Side-chain replacements in a minibinder against a sorghum Rpb5 domain protein

The surface covered by the binder was formed mainly by two helices of the target, an RNA polymerase Rpb5 N-terminal domain-containing protein from Sorghum bicolor. It was a nonpolar patch built around two phenylalanines and rimmed with lysines and glutamates. All structures and binding outcomes described here were predicted by computation, and none was measured.

Target sequence: MSAGLVTDEATVGRLYRIRRTVMQMLRDRGYLVVEHELATSRRDFLRKFGESFHREDLQINKSKKNDPSDQIYVFFPNDDKVGMKHIKKYVEMMTHENVSRAMVVLQQNLTPFAKSFLIELEPKIHLEVFQEAELLINIKEHVLVPEHQVLTNEEKKTLLERYTLKETQVLWPQKRSGREDHQTQ

Starting binder sequence: EEERERERRRILRRAMKLAERILINGGDPPDPAAVRALAEKLRSIKDGLNPRAREIYDEAMEFLEDYLEEQ

Structure prediction before any mutation:
């Protein structure tokens, strides 16, 4: 259906960045995400999905590194407002595939019924909700900022050479939900 | 009035639980008669719902009615 087709270059670029951020989050949470998926270029993204696509095409399914039966879906609903019709579809797919966890990337919000319903689904099915705007912030490190100082470029380079990526100077806050998985790095 | 408000909240919560059972029933879906009974209770509280609760009511009713039509 052509309704909901993403063709606008700004929106394509935004969704590319969002999907890349999601891949980083999944890796941080212990899911198996290969290096190409983390380092996908805009060109690679367009090659995979085309210059036009539906948000739903961006769906992700990943398994935990150490447990292939422990899986997660990431859904990208086409509609601005997500209600029980979407939730029903996702839960049915998850149940059929024996997946108990998913993330839903919202353009706007959930209906009040859907929002309340997600609470009732716990702990059987865990649907974590993110707005697109939240995922445009590329904050790799939310942990304690040890030095409270602005490092020179040379100091930043030296620190990066000594430490893992988790020690890069990302000082902005991340959204609190799901943060424990982000912070393990 | 507080008692009536508490009863309306209980009925809406029952709708949530029934929706859960419909979606994750493990092969044991709820009895359509029980679903119809809850739909009737929801209709009986409609006029007392504030606007936000009314949005919940509208979607809950649509969900339950769709299930009933599939039966």
């Amino acid at each position: 259906m052509s309704a909901g087709l993403v063709t606008d270059e700004a929106t394509v670029g935004r969704l590319y960045r969002i999907r890349r951020t999601v891949m980083q989050m999944l890796r941080d949470r212990g899911y198996l995400v290969v290096e190409h998926e983390l380092a996908t270029s805009r060109r690679d993204f367009l090659r995979k999905f085309g210059e036009s696509f539906h948000r739903e095409d961006l769906q992700i399914n990943k398994s935990k590194k150490n447990d292939p039966s422990d899986q997660i879906y990431v859904f990208f609903p086409n509609d601005d407002k997500v209600g029980m019709k979407h939730i029903k579809k996702y839960v049915e797919m998850m149940t059929h595939e024996n997946v108990s966890r998913a993330m839903v990337v919202l353009q706007q919000n959930l209906t009040p019924f859907a929002k309340s319903f997600l609470i009732e689904l716990e702990p059987k099915i865990h649907l974590e909700v993110f707005q697109e705007a939240e995922l445009l912030i590329n904050i790799k490190e939310h942990v304690l900022v040890p030095e409270h100082q602005v490092l020179t470029n040379e100091e930043k380079k030296t620190l990066l050479e000594r430490y893992t990526l988790k020690e890069t100077q990302v000082l902005w806050p991340q959204k609190r939900s799901g943060r424990e998985d982000h912070q393990t790095q | 009035e507080e008692e009536r408000e508490r009863e309306r909240r209980r009925i809406l919560r029952r709708a949530m639980k029934l929706a859960e059972r419909i979606l994750i029933n493990g092969g044991d879906p709820p009895d359509p008669a029980a679903v119809r009974a809850l739909a009737e209770k929801l209709r009986s509280i409609k006029d007392g719902l504030n606007p936000r609760a009314r949005e919940i009511y509208d979607e809950a009713m649509e969900f339950l009615e769709d299930y009933l039509e599939e039966q």

The binder had 71 residues, so every higher residue number below belongs to the target. In its first helix, Met16, Ala19, Leu23 and Ile24 covered a strip that included target Phe113, Phe117, Val91 and Leu121. In its third, Ile56, Glu59, Ala60 and Phe63 lay over the region of target Pro112, Phe113 and Met84, while Glu55, Glu62 and Glu70 paired with target Lys81, Lys85 and Lys88.

Trial 1. Owing to R8L, the modelled complex strengthened. Neither arginine nor leucine at this first-helix position held a steady contact with the target, so although the binder shifted its pose, the contacts did not explain the gain. The variant became the running best.

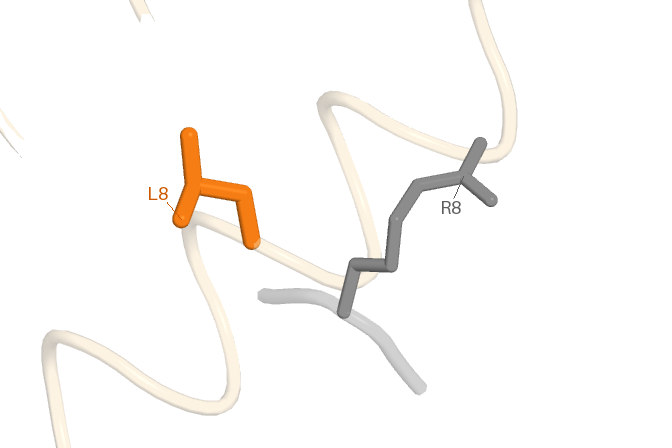
R8L, with the old side chain in gray and the new in orange; target residues, blue in other close-ups, were too distant to be drawn. In every panel, a dashed line is a polar contact in that particular model; the text goes by what most predictions agree on, which may be fewer bonds.

Trial 2. Grafting F63H onto the running best greatly loosened its predicted grip on the target. Phe63, in the third helix, had rested against target Met84, whereas the histidine variant could not be placed with confidence. A smaller, more polar ring was probably a poor partner for methionine. Phenylalanine was retained.

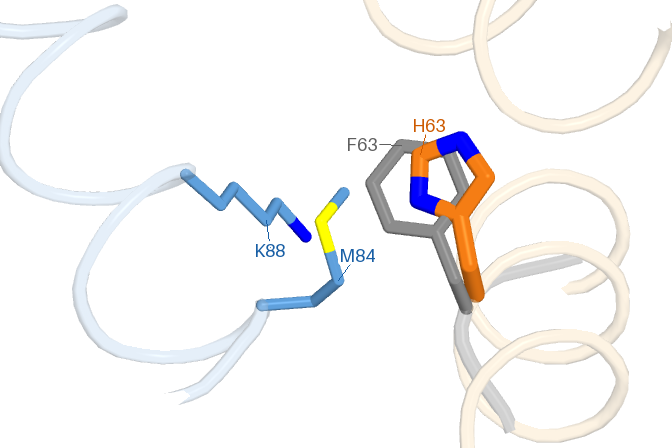
F63H laid onto the earlier design's pose, with target Met84 and Lys88.

Trial 3. With L23Q installed, the design was predicted to be a far inferior binder. Leu23, in the first helix, had touched target Lys88, Val91, Glu92 and Phe117; glutamine kept only Lys88 and Phe117. Its amide, which is costly to remove from water, probably did not suit this largely nonpolar site. Leucine stayed.

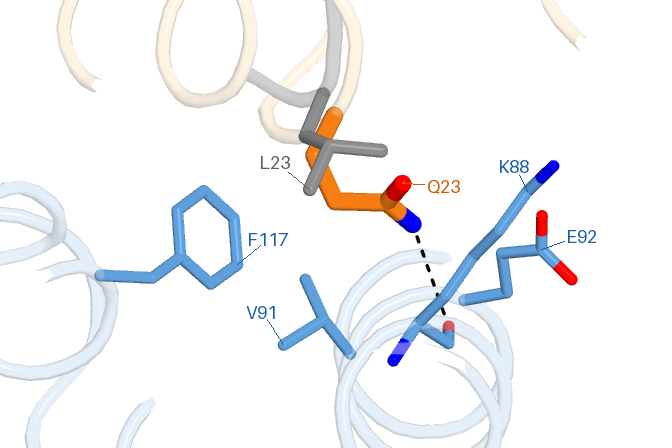
L23Q with target Lys88, Val91, Glu92 and Phe117, the old binder laid onto the new pose.

Trial 4. In terms of computed binding, E20K made the binder superior to the running best. Glu20, in the first helix, had formed a salt bridge with target Lys124 but sat near the like charge of Glu120. Lysine lay against Glu120 and hydrogen-bonded to its backbone. That bond and the relief of repulsion apparently outweighed the lost bridge, and Lys20 was carried forward.

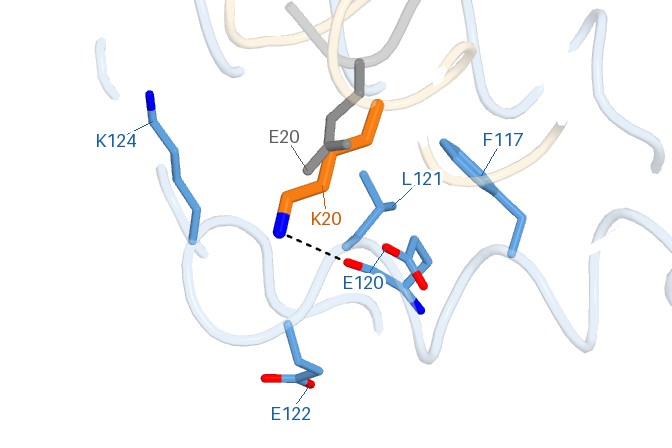
E20K with target Phe117, Glu120, Leu121 and Lys124.

Trial 5. Under R9V, M16W and I24Q, all in the first helix, predicted affinity fell sharply. Trp16 kept methionine's partners and added a hydrogen bond to the backbone of target Phe113, while Val9 only grazed Thr164. Gln24 exchanged isoleucine's packing against Lys124 and Ile125 for faint contacts. The pose shifted, and binder Lys17 lost its salt bridge to Glu120. Bulk at 16 or polarity at 24 could have been responsible, but neither was isolated. The set was discarded.

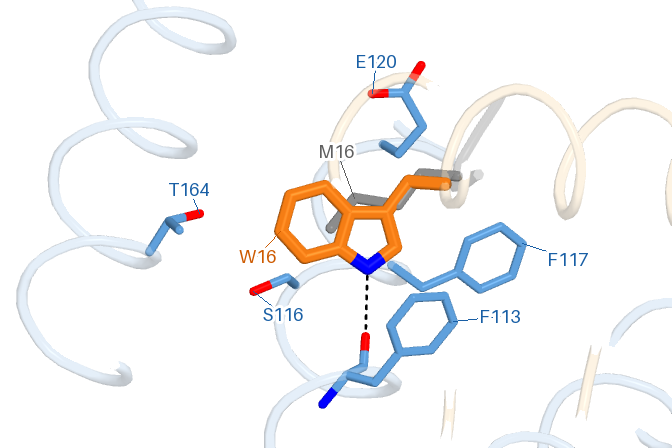
M16W with target Phe113, Ser116, Phe117 and Glu120, the old binder laid onto the new pose.

Trial 6. With R52Y in place, the binder was expected to bind about as well as before. Both side chains, in the third helix, leaned on target Pro112. Binder Arg9 came near the like charge of target Arg176, and the Lys17 bridge to Glu120 disappeared without net cost, suggesting that it was dispensable. The replacement was not kept.

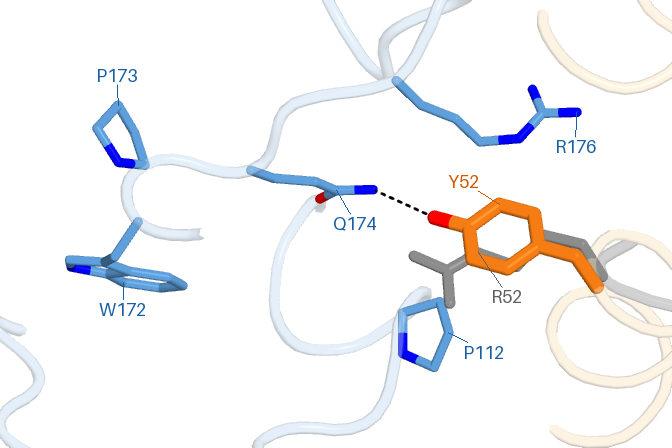
R52Y with target Pro112, Trp172, Pro173 and Arg176.

Trial 7. After I24L, the modelled complex remained about as stable as before. Leucine preserved the contacts with target Lys124 and Ile125 and added Leu121. This edge of the patch seemed to accept either aliphatic shape, and the running best kept isoleucine.

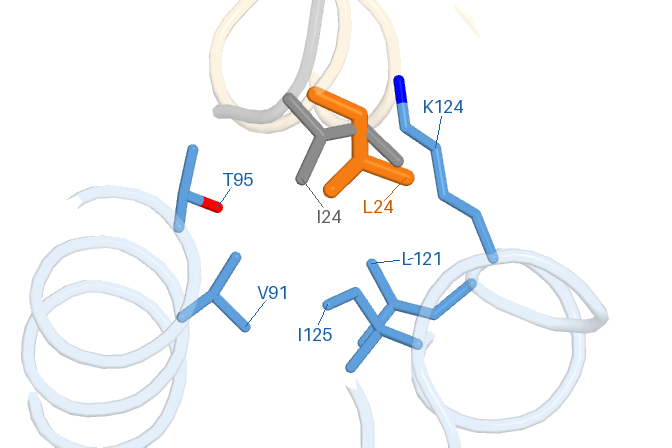
I24L with target Val91, Leu121, Lys124 and Ile125.

Trial 8. Grafting R9F, E55K and E59S onto the running best loosened its computed grip severely. Phe9 found target Trp172 and Pro173, but the charge reversal at 55 removed the salt bridge to Lys81. Glu59 had hydrogen-bonded to Thr111 and the backbone of Met84; the shorter serine bonded to the backbone of Phe113 instead. The pose shifted, and binder Lys17 and Lys20 lost their hold on Glu120. Removing the two third-helix carboxylates was a likely, though unisolated, cause. None of the three was kept.

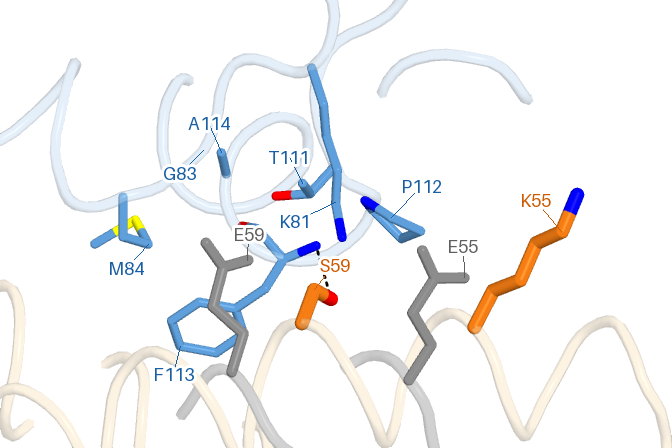
E59S and E55K with target Lys81, Met84, Thr111, Pro112 and Phe113.

Trial 9. With K20M, N25S and F63L installed, the design was a much poorer binder in the prediction. Met20 spread across target Phe117, Glu120 and Leu121 but lacked lysine's hydrogen bond, and the Lys17 bridge was lost. Ser25, in a loop, gave up a marginal contact with Lys124. Leu63 left Met84 and merely brushed Phe113. The losses at 20 and 63 may both have mattered, and the running best stood.

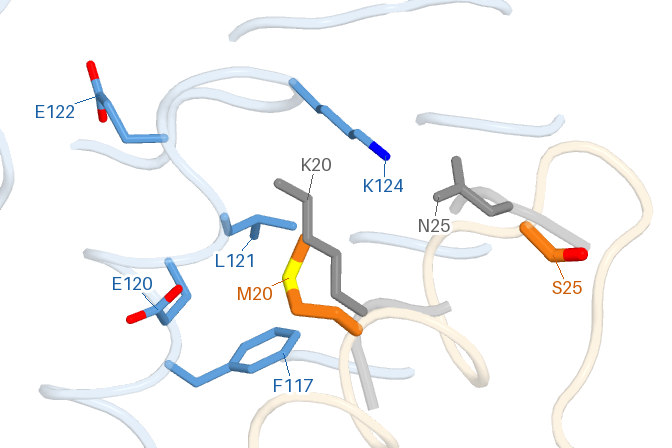
K20M and N25S with target Phe117, Glu120, Leu121 and Lys124.

Trial 10. In terms of predicted binding, M16L, R52Y and A60G together made the binder superior to the running best. Leu16 retained methionine's contacts with target Phe113, Ser116, Phe117 and Glu120. Tyr52 stayed on Pro112, reached Glu167 and hydrogen-bonded to Tyr163, while Gly60 nearly lost touch with Phe113. The pose shifted and the Lys17 bridge opened. Since R52Y alone had been neutral, the gain presumably required at least one of its companions, perhaps through a new seating around Phe113. All three were carried forward.

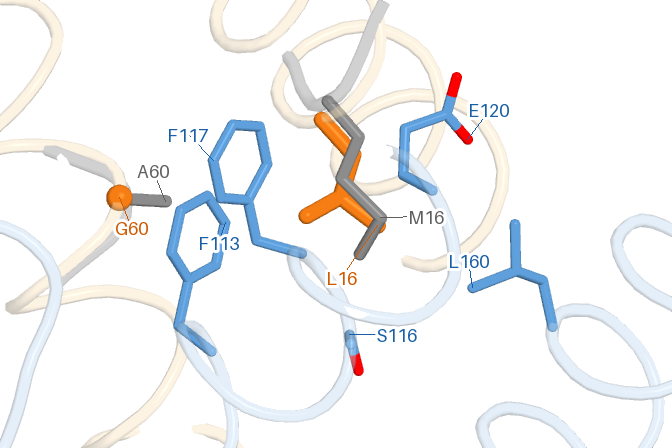
M16L and A60G with target Phe113, Ser116, Phe117 and Glu120, the old binder laid onto the new pose.

Trial 11. Under A53G, computed affinity held about steady. Ala53, in the third helix, had no lasting partner, and glycine only skimmed target Val170. New contacts of binder Leu12 with Val170 and Lys20 with Phe117 brought no net benefit, so alanine remained.

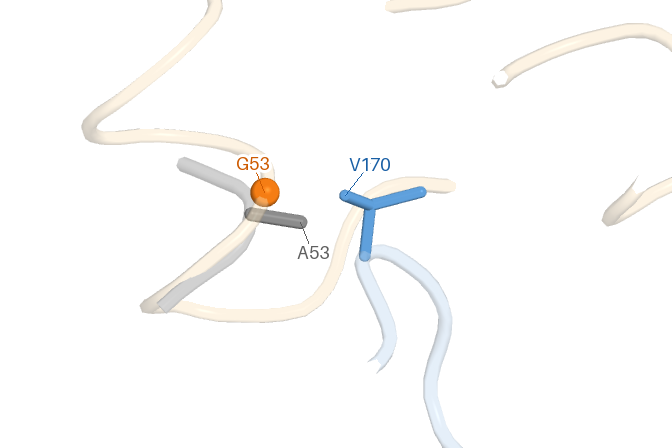
A53G with target Val170.

Trial 12. With G27P in place, the binder was expected to bind less well. Neither residue at this loop position engaged the target, so the contacts offered no explanation. Proline cannot adopt many backbone conformations open to glycine and may have strained the loop. Glycine was retained.

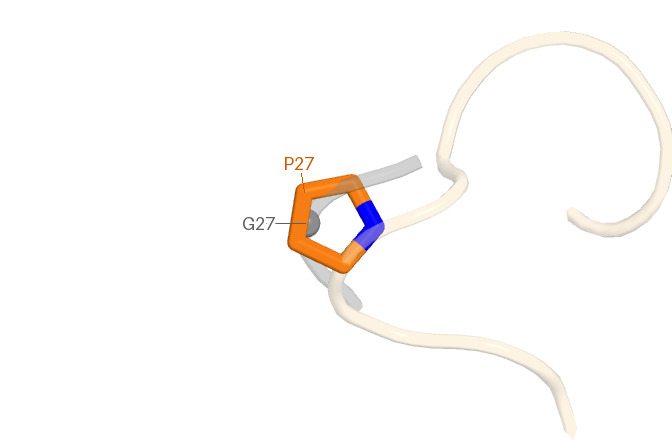
G27P, with no target residue near enough to be drawn.

Trial 13. Following K17R, the modelled complex was about as strong as before. Lysine and arginine at this first-helix position both made only glancing contact with target Glu120. Exchanging one positive side chain for another at the margin apparently mattered little, and lysine stayed.

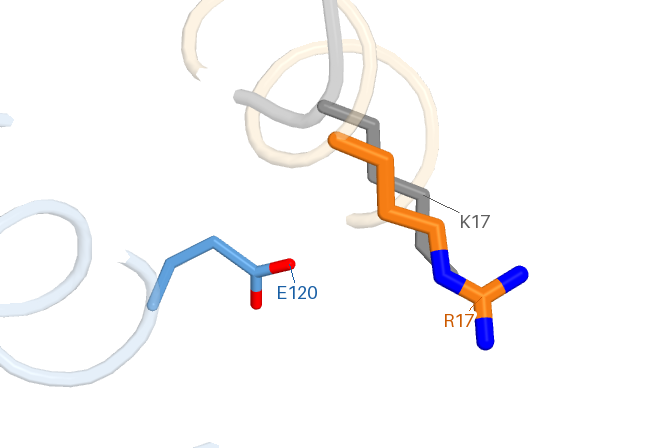
K17R with target Glu120.

Trial 14. Grafting E2T, K20D and D66N onto the running best greatly weakened its predicted grip. Position 2 had no steady contact in either form. Asp20 bridged to target Lys124, but lost the backbone hydrogen bond and returned a negative charge to the vicinity of Glu120. Neutral Asn66, in the third helix, lost aspartate's salt bridge to Lys85. A restored Lys17 bridge did not compensate. Trial 4 suggested that the acid at 20 contributed, although D66N may have too. The set was discarded.

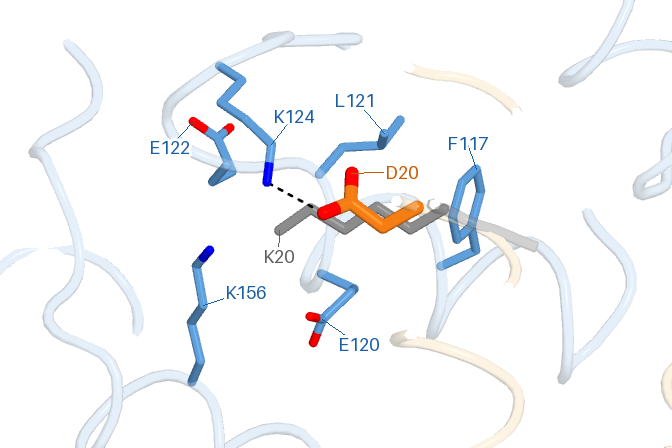
K20D with target Glu120, Leu121, Lys124 and Lys156.

Trial 15. With E5V, R13V and E62Y installed, the design was computed to be a far inferior binder. In the first helix, position 5 moved from target Gln169 to Glu167, and Val13 lost arginine's faint contacts with Leu160 and Glu161. In the third, Tyr62 lay against Lys85 but could not replace glutamate's salt bridge. That loss may have contributed, even though binder Asp66 gained a bridge to Lys88, but the three effects could not be separated. None was kept.

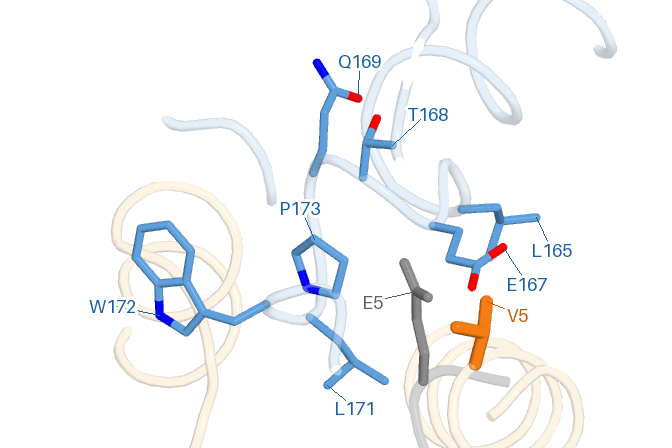
E5V with target Glu167, Thr168 and Gln169.

Trial 16. In terms of predicted binding, K20A left the binder far below the running best. Lys20 had touched target Glu120 and Leu121 and bonded to the Glu120 backbone, despite the nearby positive charge of Lys156. Alanine merely rested on Glu120, and the pose shifted. Lysine thus seemed to offer more than the absence of an acid, probably through its reach and its hydrogen bond. It was retained.

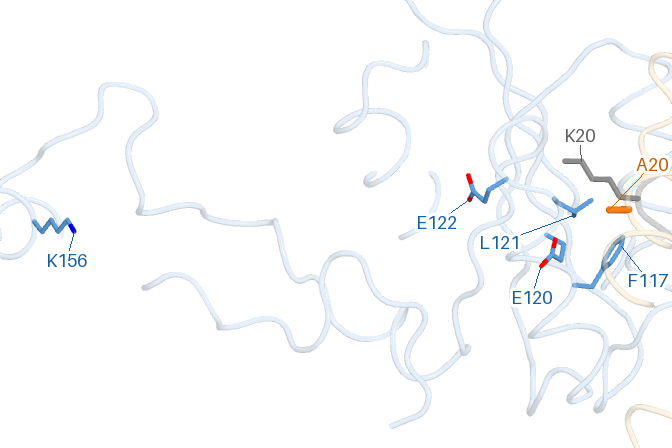
K20A with target Phe117, Glu120, Leu121 and Lys156.

Trial 17. Under R13K, I24V and M61I, predicted affinity rose. In a shifted pose, Lys13 formed a salt bridge with target Glu120, whereas arginine had only grazed Leu160 and Glu161. The smaller Val24 traded packing against Leu121, Lys124 and Ile125 for light contact with Val91, Thr95, Leu121 and Ile125. Position 61, in the third helix, had no steady partner before or after. The new bridge was a plausible cause but was not tested alone. All three were carried forward.

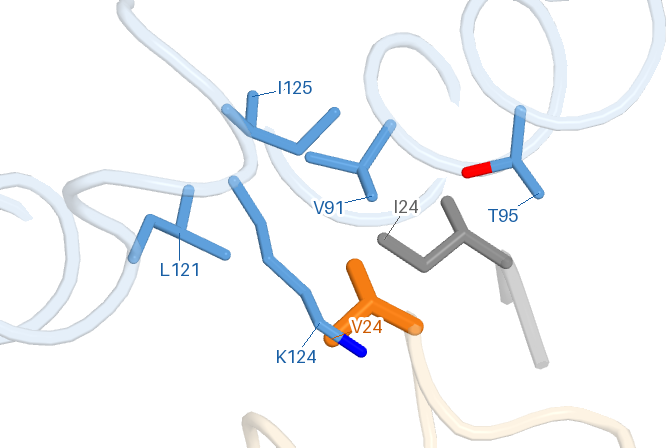
I24V with target Val91, Thr95, Leu121, Lys124 and Ile125.

Trial 18. With L23I in place, the binder was expected to bind about equally well. Isoleucine kept leucine's contacts with target Lys88, Val91 and Phe117, although the pose shifted and binder Lys20, Glu62 and Phe63 parted from Leu121, Lys85 and Lys88, respectively. Set beside trial 3, this suggested that nonpolar character mattered more here than branching. Leucine stayed.

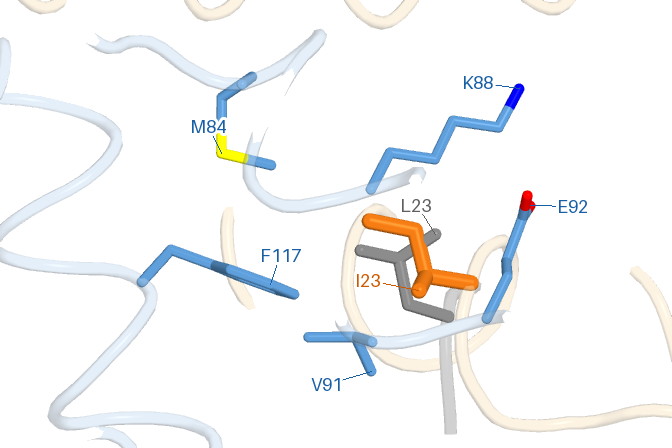
L23I with target Lys88, Val91 and Phe117.

The best design overall came from trial 17. It carried R8L, R13K, M16L, E20K, I24V, R52Y, A60G and M61I, had a confidently modelled interface, and was predicted to bind far better than the start.

Final binder sequence: EEERERELRRILKRALKLAKRILVNGGDPPDPAAVRALAEKLRSIKDGLNPYAREIYDEGIEFLEDYLEEQ

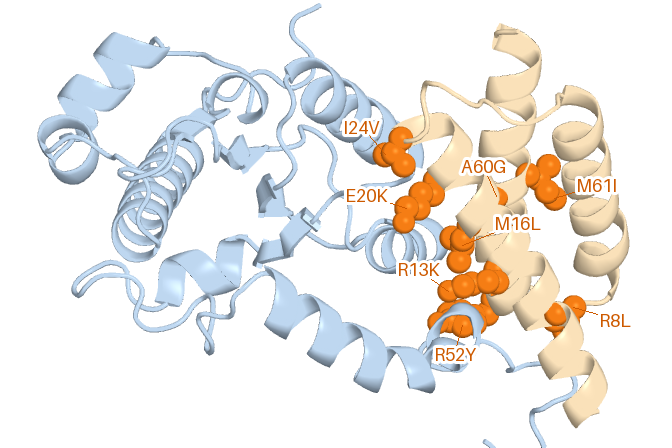
The final complex, with the target in pale blue, the binder in pale orange and side chains differing from the start as orange spheres.

The predictions favored a binder with a nonpolar center. Leu12, Ala15, Leu16, Ala19 and Ile56 covered target Phe113 and Phe117, leucine or isoleucine at 23 met Val91 and Phe117, and phenylalanine at 63 met Met84. Position 24 accepted isoleucine, leucine or, alongside other replacements, valine.

Around that center they favored complementary charges. The first helix presented lysines at 20 and 13 to target Glu120, with the evidence strongest for Lys20. The third presented glutamates at 55, 62 and 70 to target Lys81, Lys85 and Lys88, while Glu59 hydrogen-bonded to Thr111 and the Met84 backbone, although none of these acids was tested alone.

The predictions disfavored glutamine at 23, histidine at 63, an acid or alanine at 20, and proline at loop position 27. Less certainly, because the replacements came in groups, they also argued against tryptophan at 16, glutamine at 24 and removal of the third helix's target-facing acids.